The site on this LprI family lysozyme inhibitor from Flavobacterium poses a problem of mixed chemistry. Its helices expose methionine, isoleucine and leucine side chains that favor burial, but close by lie carboxylates and small polar groups that are costly to strip of water. A binder has to cover the first kind while accommodating the second.

The target sequence is: MSAQTQAEMNKSAYEDFKKADAELNRYYKKIIDVLDVNEKQLMVKAQKDWLKFRDSHCNFEIEQYKGGSISPLIFSTCLTERTNARIEDFKTILQDMNK

The starting design, a helical minibinder of 92 residues, is: MKKPIEALQALANVQSQEEFLEILEYIKKVFESDPNLSERFKRHILNLIKQFAKVMLKDAEENGFDPKVVKDSFKDLEKMAKELFKVELKNQ

The predicted pose of the binder on its target:
């Protein structure tokens, strides 16, 4: 019973992350579609580096929970928080590009 | 109950709403006695409450219970979280 509840909470948190990640990719595509070649190359690199940062940062955040069944839930939560912050950055970029 | 980090892990292993509420009461006492607990720890508690509520509501719906009845039984949990963290739980 408790192992089943933990697995369901981990899954629910991961699905929250998947939704945030999909939203991020939607904004990323909007930005990429309007950039010139040089700007596109810079944004592609920035996003690749940011994805590595997201993973590294969240692995650091869960270090004190390593070995605990709660670790995947905290990891997914961290990923979601970082992803939502990046979405706000992209919204600002798009707003600036539209004006 | 032990350190705040171990309380988070205990919440992940609960088998019932009653056990969950008991651990939350302990966490509330820890917050009242240690005002220097990090905002990161508070956010982890709030998210755990959110995920637990989502799992319990889904389970109630799958077993044919009215989600409103289950949500009403969680009123104390929701009120406690609001008072402790001054944040509204996200229910979607």
């Amino acid at each position: 019973m408790s192992a089943q509840t933990q697995a369901e909470m981990n899954k629910s948190a991961y699905e929250d992350f998947k939704k945030a990640d999909a939203e991020l990719n939607r904004y990323y595509k909007k930005i990429i579609d309007v950039l010139d070649v040089n700007e596109k190359q810079l944004m592609v690199k920035a996003q690749k580096d940011w994805l590595k940062f997201r993973d590294s940062h969240c692995n650091f955040e869960i270090e004190q929970y390593k070995g605990g069944s709660i670790s995947p839930l905290i990891f997914s939560t961290c990923l979601t928080e970082r992803t939502n912050a990046r979405i706000e950055d992209f919204k600002t970029i798009l707003q600036d590009m539209n004006k | 109950m032990k350190k705040p980090i171990e309380a988070l892990q205990a919440l992940a292993n609960v088998q019932s709403q009653e056990e969950f509420l008991e651990i939350l009461e302990y966490i509330k006492k820890v917050f009242e006695s240690d005002p220097n607990l990090s905002e990161r720890f508070k956010r982890h508690i709030l998210n755990l409450i959110k995920q637990f509520a989502k799992v319990m509501l889904k389970d109630a719906e799958e077993n044919g219970f009215d989600p409103k009845v289950v949500k009403d039984s969680f009123k104390d949990l929701e009120k406690m979280a609001k008072e402790l963290f001054k944040v509204e739980l996200k229910n979607q």

Every structure and outcome here reflects how a prediction model sees the interface, and none comes from an experiment.

At the outset, the binder's third helix makes most of the contacts. Its Leu48, Phe52 and Val55 lie against the target's Met9 and its neighbors, with polar residues reaching toward the target's Asp16 on one side and Glu61 and Glu81 on the other. The first helix rests on the target's Tyr65 and Ile70. Each variant carries replacements in the binder and is compared with the parent, the best design up to that point.

Phe52→Gln is predicted to diminish binding. The phenylalanine covers the target's Thr5 and Met9, whereas the glutamine variant cannot be placed on the target with confidence. A polar amide is probably a poor substitute for a ring against methionine.

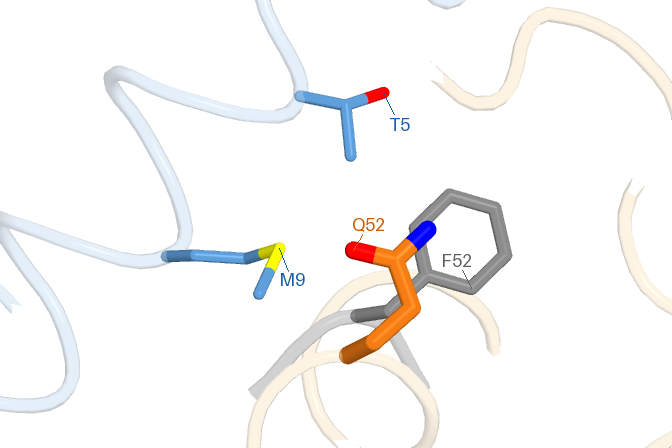
Phe52→Gln beside Thr5 and Met9, with the old side chain in gray, the new one in orange and target residues in blue. Throughout, dashed lines are the polar contacts of just the one model drawn; the text follows the consensus of the predictions, so the two can differ.

Arg40→Tyr/His44→Tyr also ranks worse. Both original residues touch the target's Glu61, and the histidine hydrogen-bonds to it while leaning on Tyr65. The variant has no reliable docking geometry, but two neutral rings may suit this acidic spot less well.

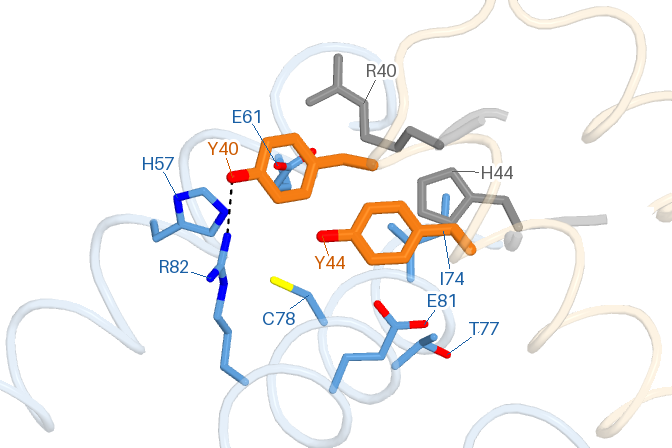
Arg40→Tyr/His44→Tyr near the target's Glu61, Ile74 and Glu81.

With Pro4→Glu, predicted affinity rises, and this variant becomes the parent. Neither residue makes a lasting contact with the target, so the interface offers no explanation. An effect on the start of the binder's first helix is conceivable.

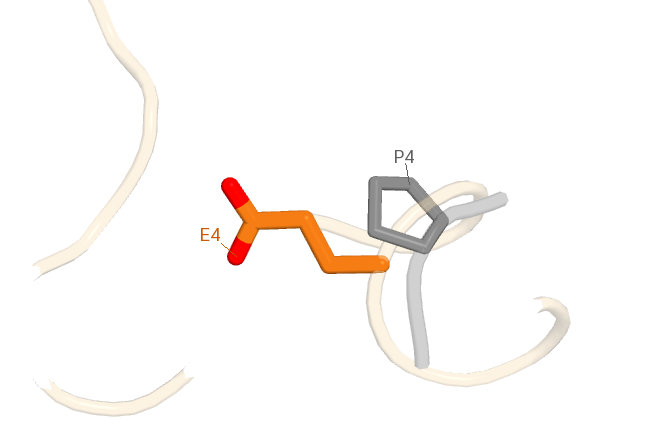
Pro4→Glu, with no target residue near enough to draw.

Leu8→Trp/Ala12→Gly brings a predicted loss. In the parent, the leucine meets the target's Tyr65 and the alanine meets Ile70, while the variant's placement is uncertain. Tryptophan could crowd the contact, or glycine could loosen the helix.

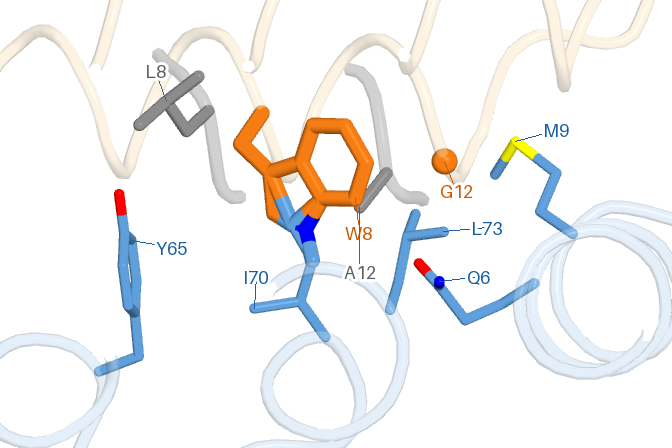
Leu8→Trp/Ala12→Gly near the target's Tyr65 and Ile70.

Gln51→Phe/Lys54→Gln is predicted to be harmful. The glutamine at 51 hydrogen-bonds to the target's Ser12, Asp16 and Ala13 backbone, and the lysine adds a hydrogen bond to Ser12 and a salt bridge to Asp16. No dependable complex emerges for the variant. Removing a hydrogen-bond donor and a positive charge together plausibly leaves Asp16 poorly partnered.

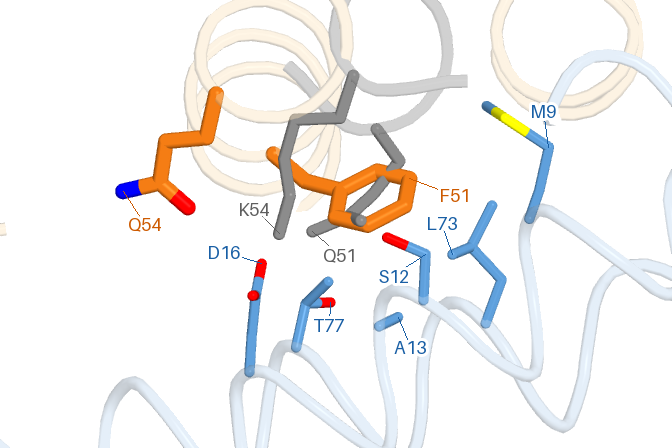
Gln51→Phe/Lys54→Gln near the target's Ser12, Ala13 and Asp16.

For Arg40→Tyr/His44→Arg, predicted affinity falls sharply. In this parent, Arg40 forms a salt bridge with the target's Glu61 and bonds to its backbone, while His44 nestles against Tyr65 and Ile74. The variant finds no convincing position. Moving the arginine one helical turn along does not preserve the interface, perhaps because it lands in a partly nonpolar niche.

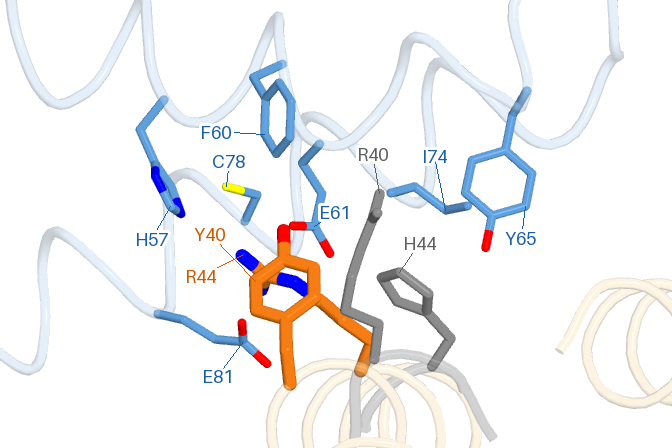
Arg40→Tyr/His44→Arg, laid onto the parent's pose, near the target's Glu61, Tyr65 and Ile74.

Arg43→Asp/Gln51→Tyr is predicted to boost binding and is carried forward. The tyrosine keeps the glutamine's contacts with the target's Met9, Ser12 and Ala13, extends to Leu73 and Thr77, and still hydrogen-bonds to Asp16, although the bonds to Ser12 and the Ala13 backbone go. Unlike phenylalanine, it offers both a broad face and a donor. Position 43 gives up its salt bridges to the target's Glu61 and Glu81, but the binder's Arg40 now reaches Glu81 too. The tyrosine is an attractive explanation, though it is not tested alone.

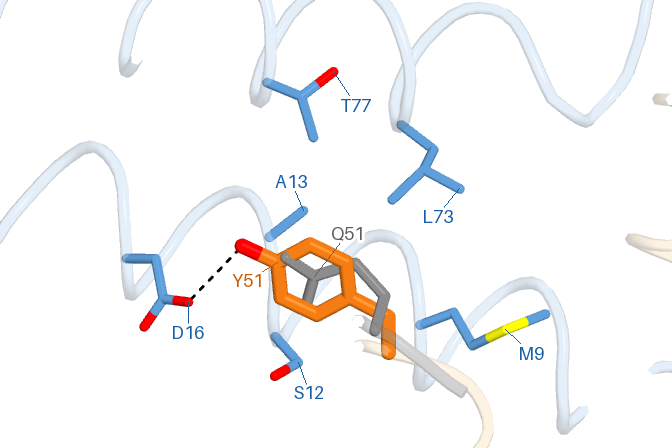
Gln51→Tyr among the target's Met9, Ser12, Ala13, Asp16, Leu73 and Thr77.

Arg40→Glu/Leu48→Phe ranks far worse. The arginine bridges the target's Glu61 and Glu81, and the leucine fits against Ile70 and Leu73. The variant's binding mode is unresolved. A carboxylate between two others should be repelled, and the ring may also fit badly.

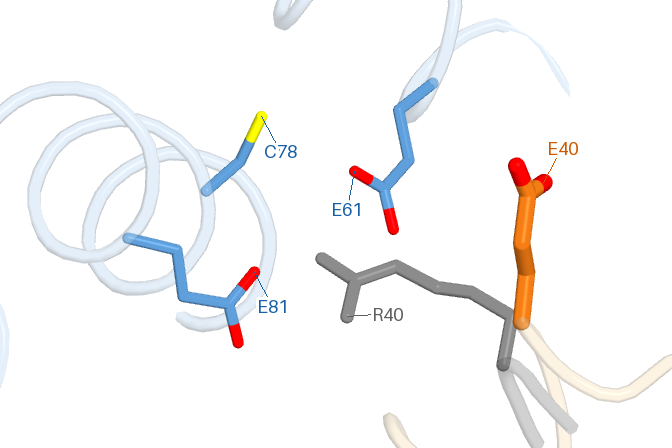
Arg40→Glu, laid onto the parent's pose, near the target's Glu61 and Glu81.

Glu61→Asp/Glu78→Trp, both in the binder, gives a large predicted gain and becomes the parent. Neither position holds a steady contact with the target before or after, but the binder shifts. Its Ile5 and Leu8 leave the target's Tyr65, Leu48 gains contact with Met9, and Ser73 on the fourth helix hydrogen-bonds to the target's Thr5. The effect appears indirect, possibly arising from how the binder's helices settle against each other.

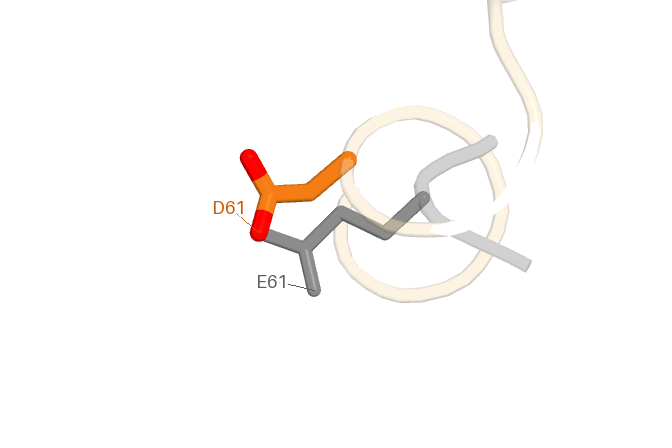
The binder's Glu61→Asp, with no target residue within drawing distance.

Trp78→Glu, which undoes half of that change, is predicted to diminish binding greatly. Position 78 still stays clear of the target, yet the binder moves again. Its Ile5 returns to the target's Tyr65, while Ser73 loses Thr5 and Asp76 loses Ser2. Asp61 alone is therefore insufficient, and the tryptophan seems to support the arrangement that seats the fourth helix.

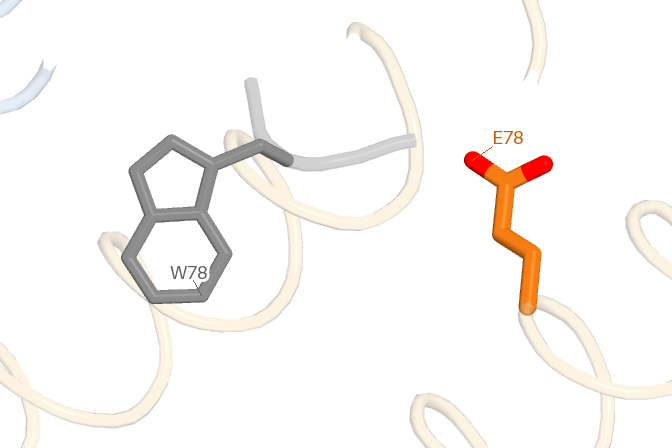
Trp78→Glu, with the old binder laid onto the new pose and no target residue close enough to show.

Predicted affinity falls with Asn47→His/Phe52→His. Position 47 touches the target's Thr77 either way, but His52 keeps only Met9 and lets go of Thr5. The hydrogen bonds from the binder's Ser73 to Thr5 and Asn91 to Gln64 also disappear. As with glutamine, a smaller, more polar residue at 52 may cover the patch poorly, though His47 could contribute.

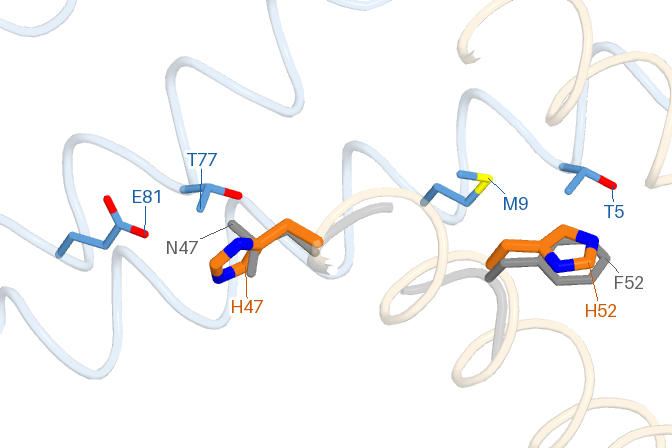
Asn47→His/Phe52→His near the target's Thr5, Met9 and Thr77.

Glu83→Asn is predicted to be harmless, without improving on the parent, which stays. The glutamate hydrogen-bonds to the backbone of the target's Ser69 and Ile70 and to the serine side chain. Asparagine retains both backbone bonds, suggesting that this loop needs a hydrogen-bond partner more than a charge.

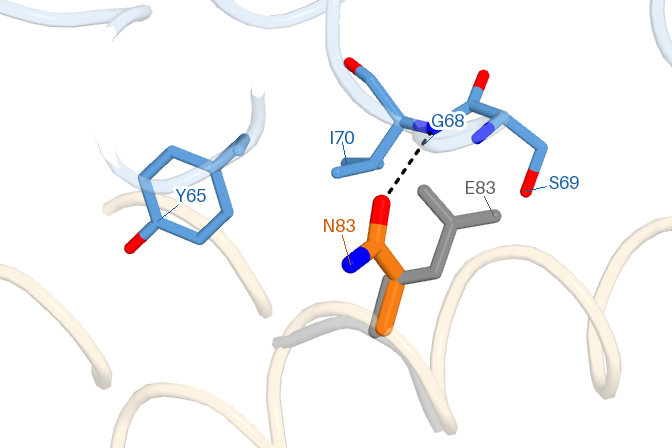
Glu83→Asn against the target's Gly68, Ser69 and Ile70.

A large predicted loss follows Arg40→His/Leu48→Glu. The parent's arginine pairs with the target's Glu61 and Glu81, and its leucine sits among Met9, Ile70 and Leu73. The variant yields no trustworthy complex. Histidine is shorter and mostly neutral, and glutamate would bring charge into the hydrophobic center, so either could be responsible.

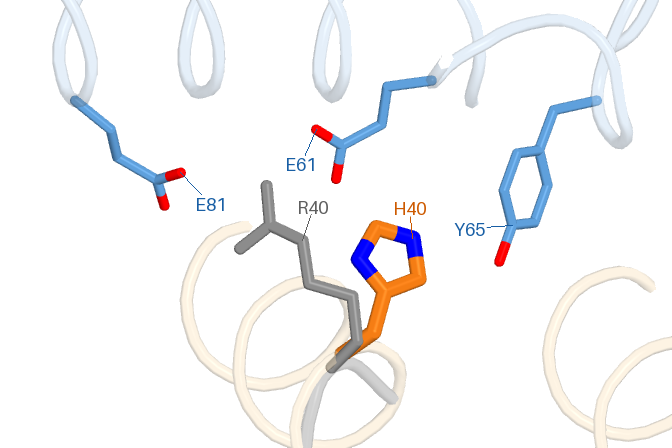
Arg40→His, laid onto the parent's pose, near the target's Glu61, Tyr65 and Glu81.

Glu4→Pro leaves predicted binding essentially unchanged. Neither residue engages the target, and the earlier advantage of glutamate is not evident in this background. The parent keeps Glu4.

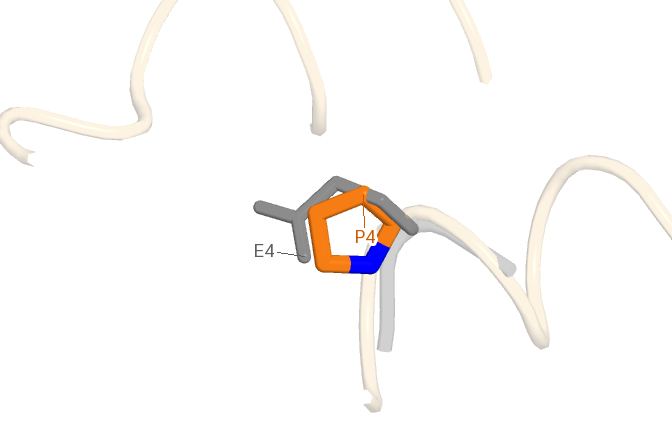
Glu4→Pro, with no target residue in drawing range.

Phe52→Tyr/Val69→Tyr ranks level with the parent and is not adopted. Tyr52 covers the target's Thr5 and Met9 as phenylalanine does, consistent with a preference for a six-membered aromatic ring. Position 69 merely trades a glancing contact with the target's Met1 for one with Thr5.

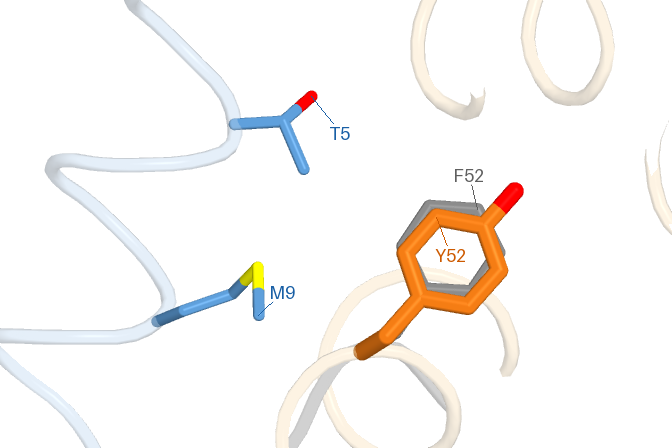
Phe52→Tyr beside the target's Thr5 and Met9.

His44→Trp/Leu48→His is predicted to be harmful. Tryptophan spreads over the target's Glu61, Tyr65, Ile74 and Cys78 but lacks the histidine's hydrogen bond to Glu61. His48 keeps the leucine's neighbors and adds Ile74, while the binder's Met80 loses touch with the target's Ser69 and Leu73. The broader contact does not pay, perhaps because a polar ring now occupies a nonpolar site.

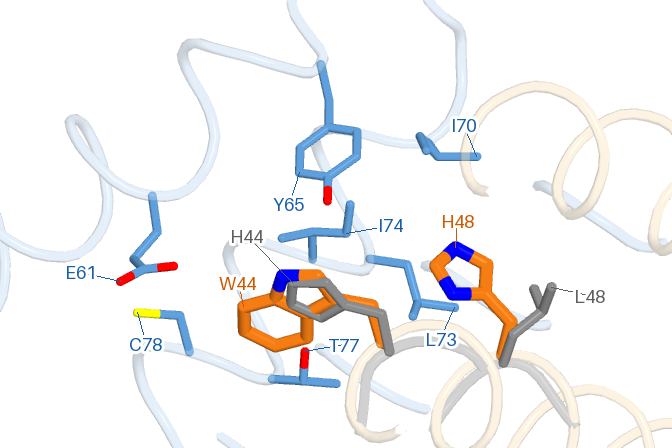
His44→Trp/Leu48→His among the target's Glu61, Tyr65, Ile70, Leu73 and Ile74.

Asp43→Arg/Ser73→Ala makes no appreciable difference to predicted affinity, so the parent stands. Arginine restores salt bridges to the target's Glu61 and Glu81, while alanine touches Thr5 without the serine's hydrogen bond. The effects may cancel, or both may be minor, with Arg40 already serving those glutamates.

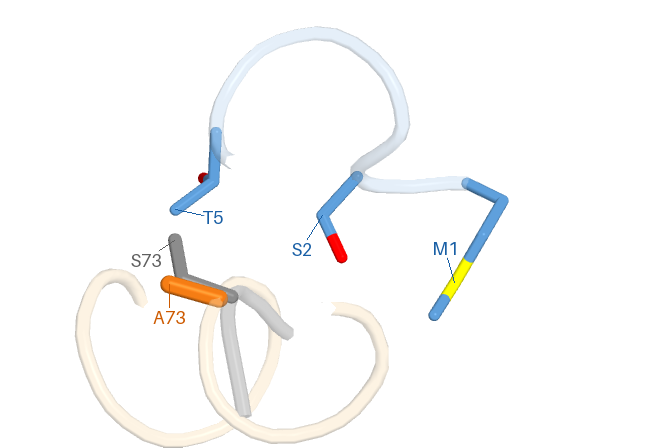
Ser73→Ala near the target's Met1, Ser2 and Thr5.

Asn13→Glu/Glu22→Ala is predicted to be neutral and is set aside. That fits two positions that have no consistent contact with the target in either form.

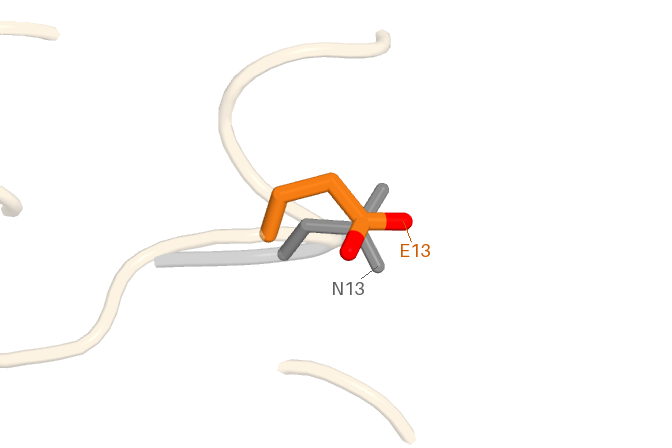
Asn13→Glu, with no target residue near enough to appear.

Val69→Ala/Asp76→Glu ranks about the same as the parent. Alanine gives up a marginal contact with the target's Met1. Asp76 hydrogen-bonds to the backbone of the target's Ala3, Thr5 and Gln6, and glutamate keeps these bonds and adds Gln4. Either carboxylate seems able to cap the exposed amides at the start of this target helix.

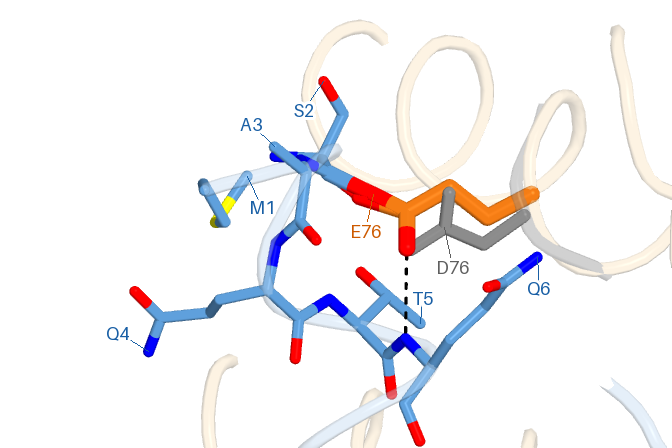
Asp76→Glu beside the target's Ser2, Ala3, Gln4, Thr5 and Gln6.

The best design overall is thus the standing parent, carrying Pro4→Glu/Arg43→Asp/Gln51→Tyr/Glu61→Asp/Glu78→Trp. It ranks far better than the start, with a confidently predicted interface built on its third and fourth helices.

Its sequence is: MKKEIEALQALANVQSQEEFLEILEYIKKVFESDPNLSERFKDHILNLIKYFAKVMLKDADENGFDPKVVKDSFKDLWKMAKELFKVELKNQ

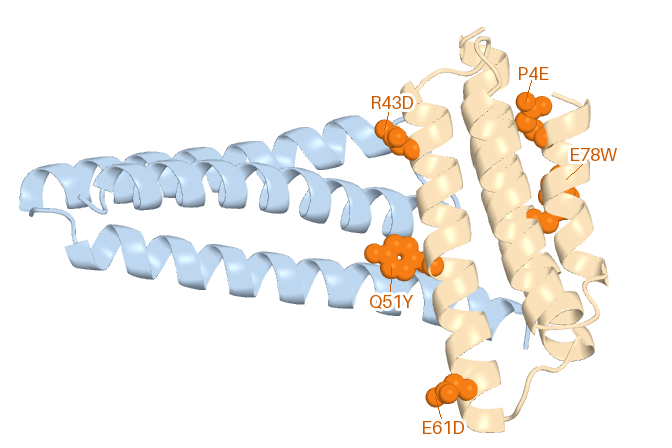
The final complex, with the target in pale blue, the binder in pale orange and side chains that differ from the start as orange spheres.

The predictions favor a nonpolar center over the target's Met9, Ile70 and Leu73, supplied by the binder's Leu48, Met80 and a phenylalanine or tyrosine at 52. Beside it, they favor Tyr51 and Lys54 facing the target's Asp16, Arg40 between its Glu61 and Glu81, and a compact hydrogen-bonding histidine at 44. Several of these preferences rest on paired replacements and remain inferences.

Along the binder's fourth helix, the favored design offers hydrogen-bond acceptors to exposed target backbone, with aspartate or glutamate at 76 and glutamate or asparagine at 83. Leu84 and Val87, never varied, cover the target's Tyr65. Trp78 is worth keeping even though it makes no steady contact with the target. The predictions argue against polar residues at 48 or 52, loss of the positive charge at 40, larger residues at 44, and stripping the target's Asp16 of its partners.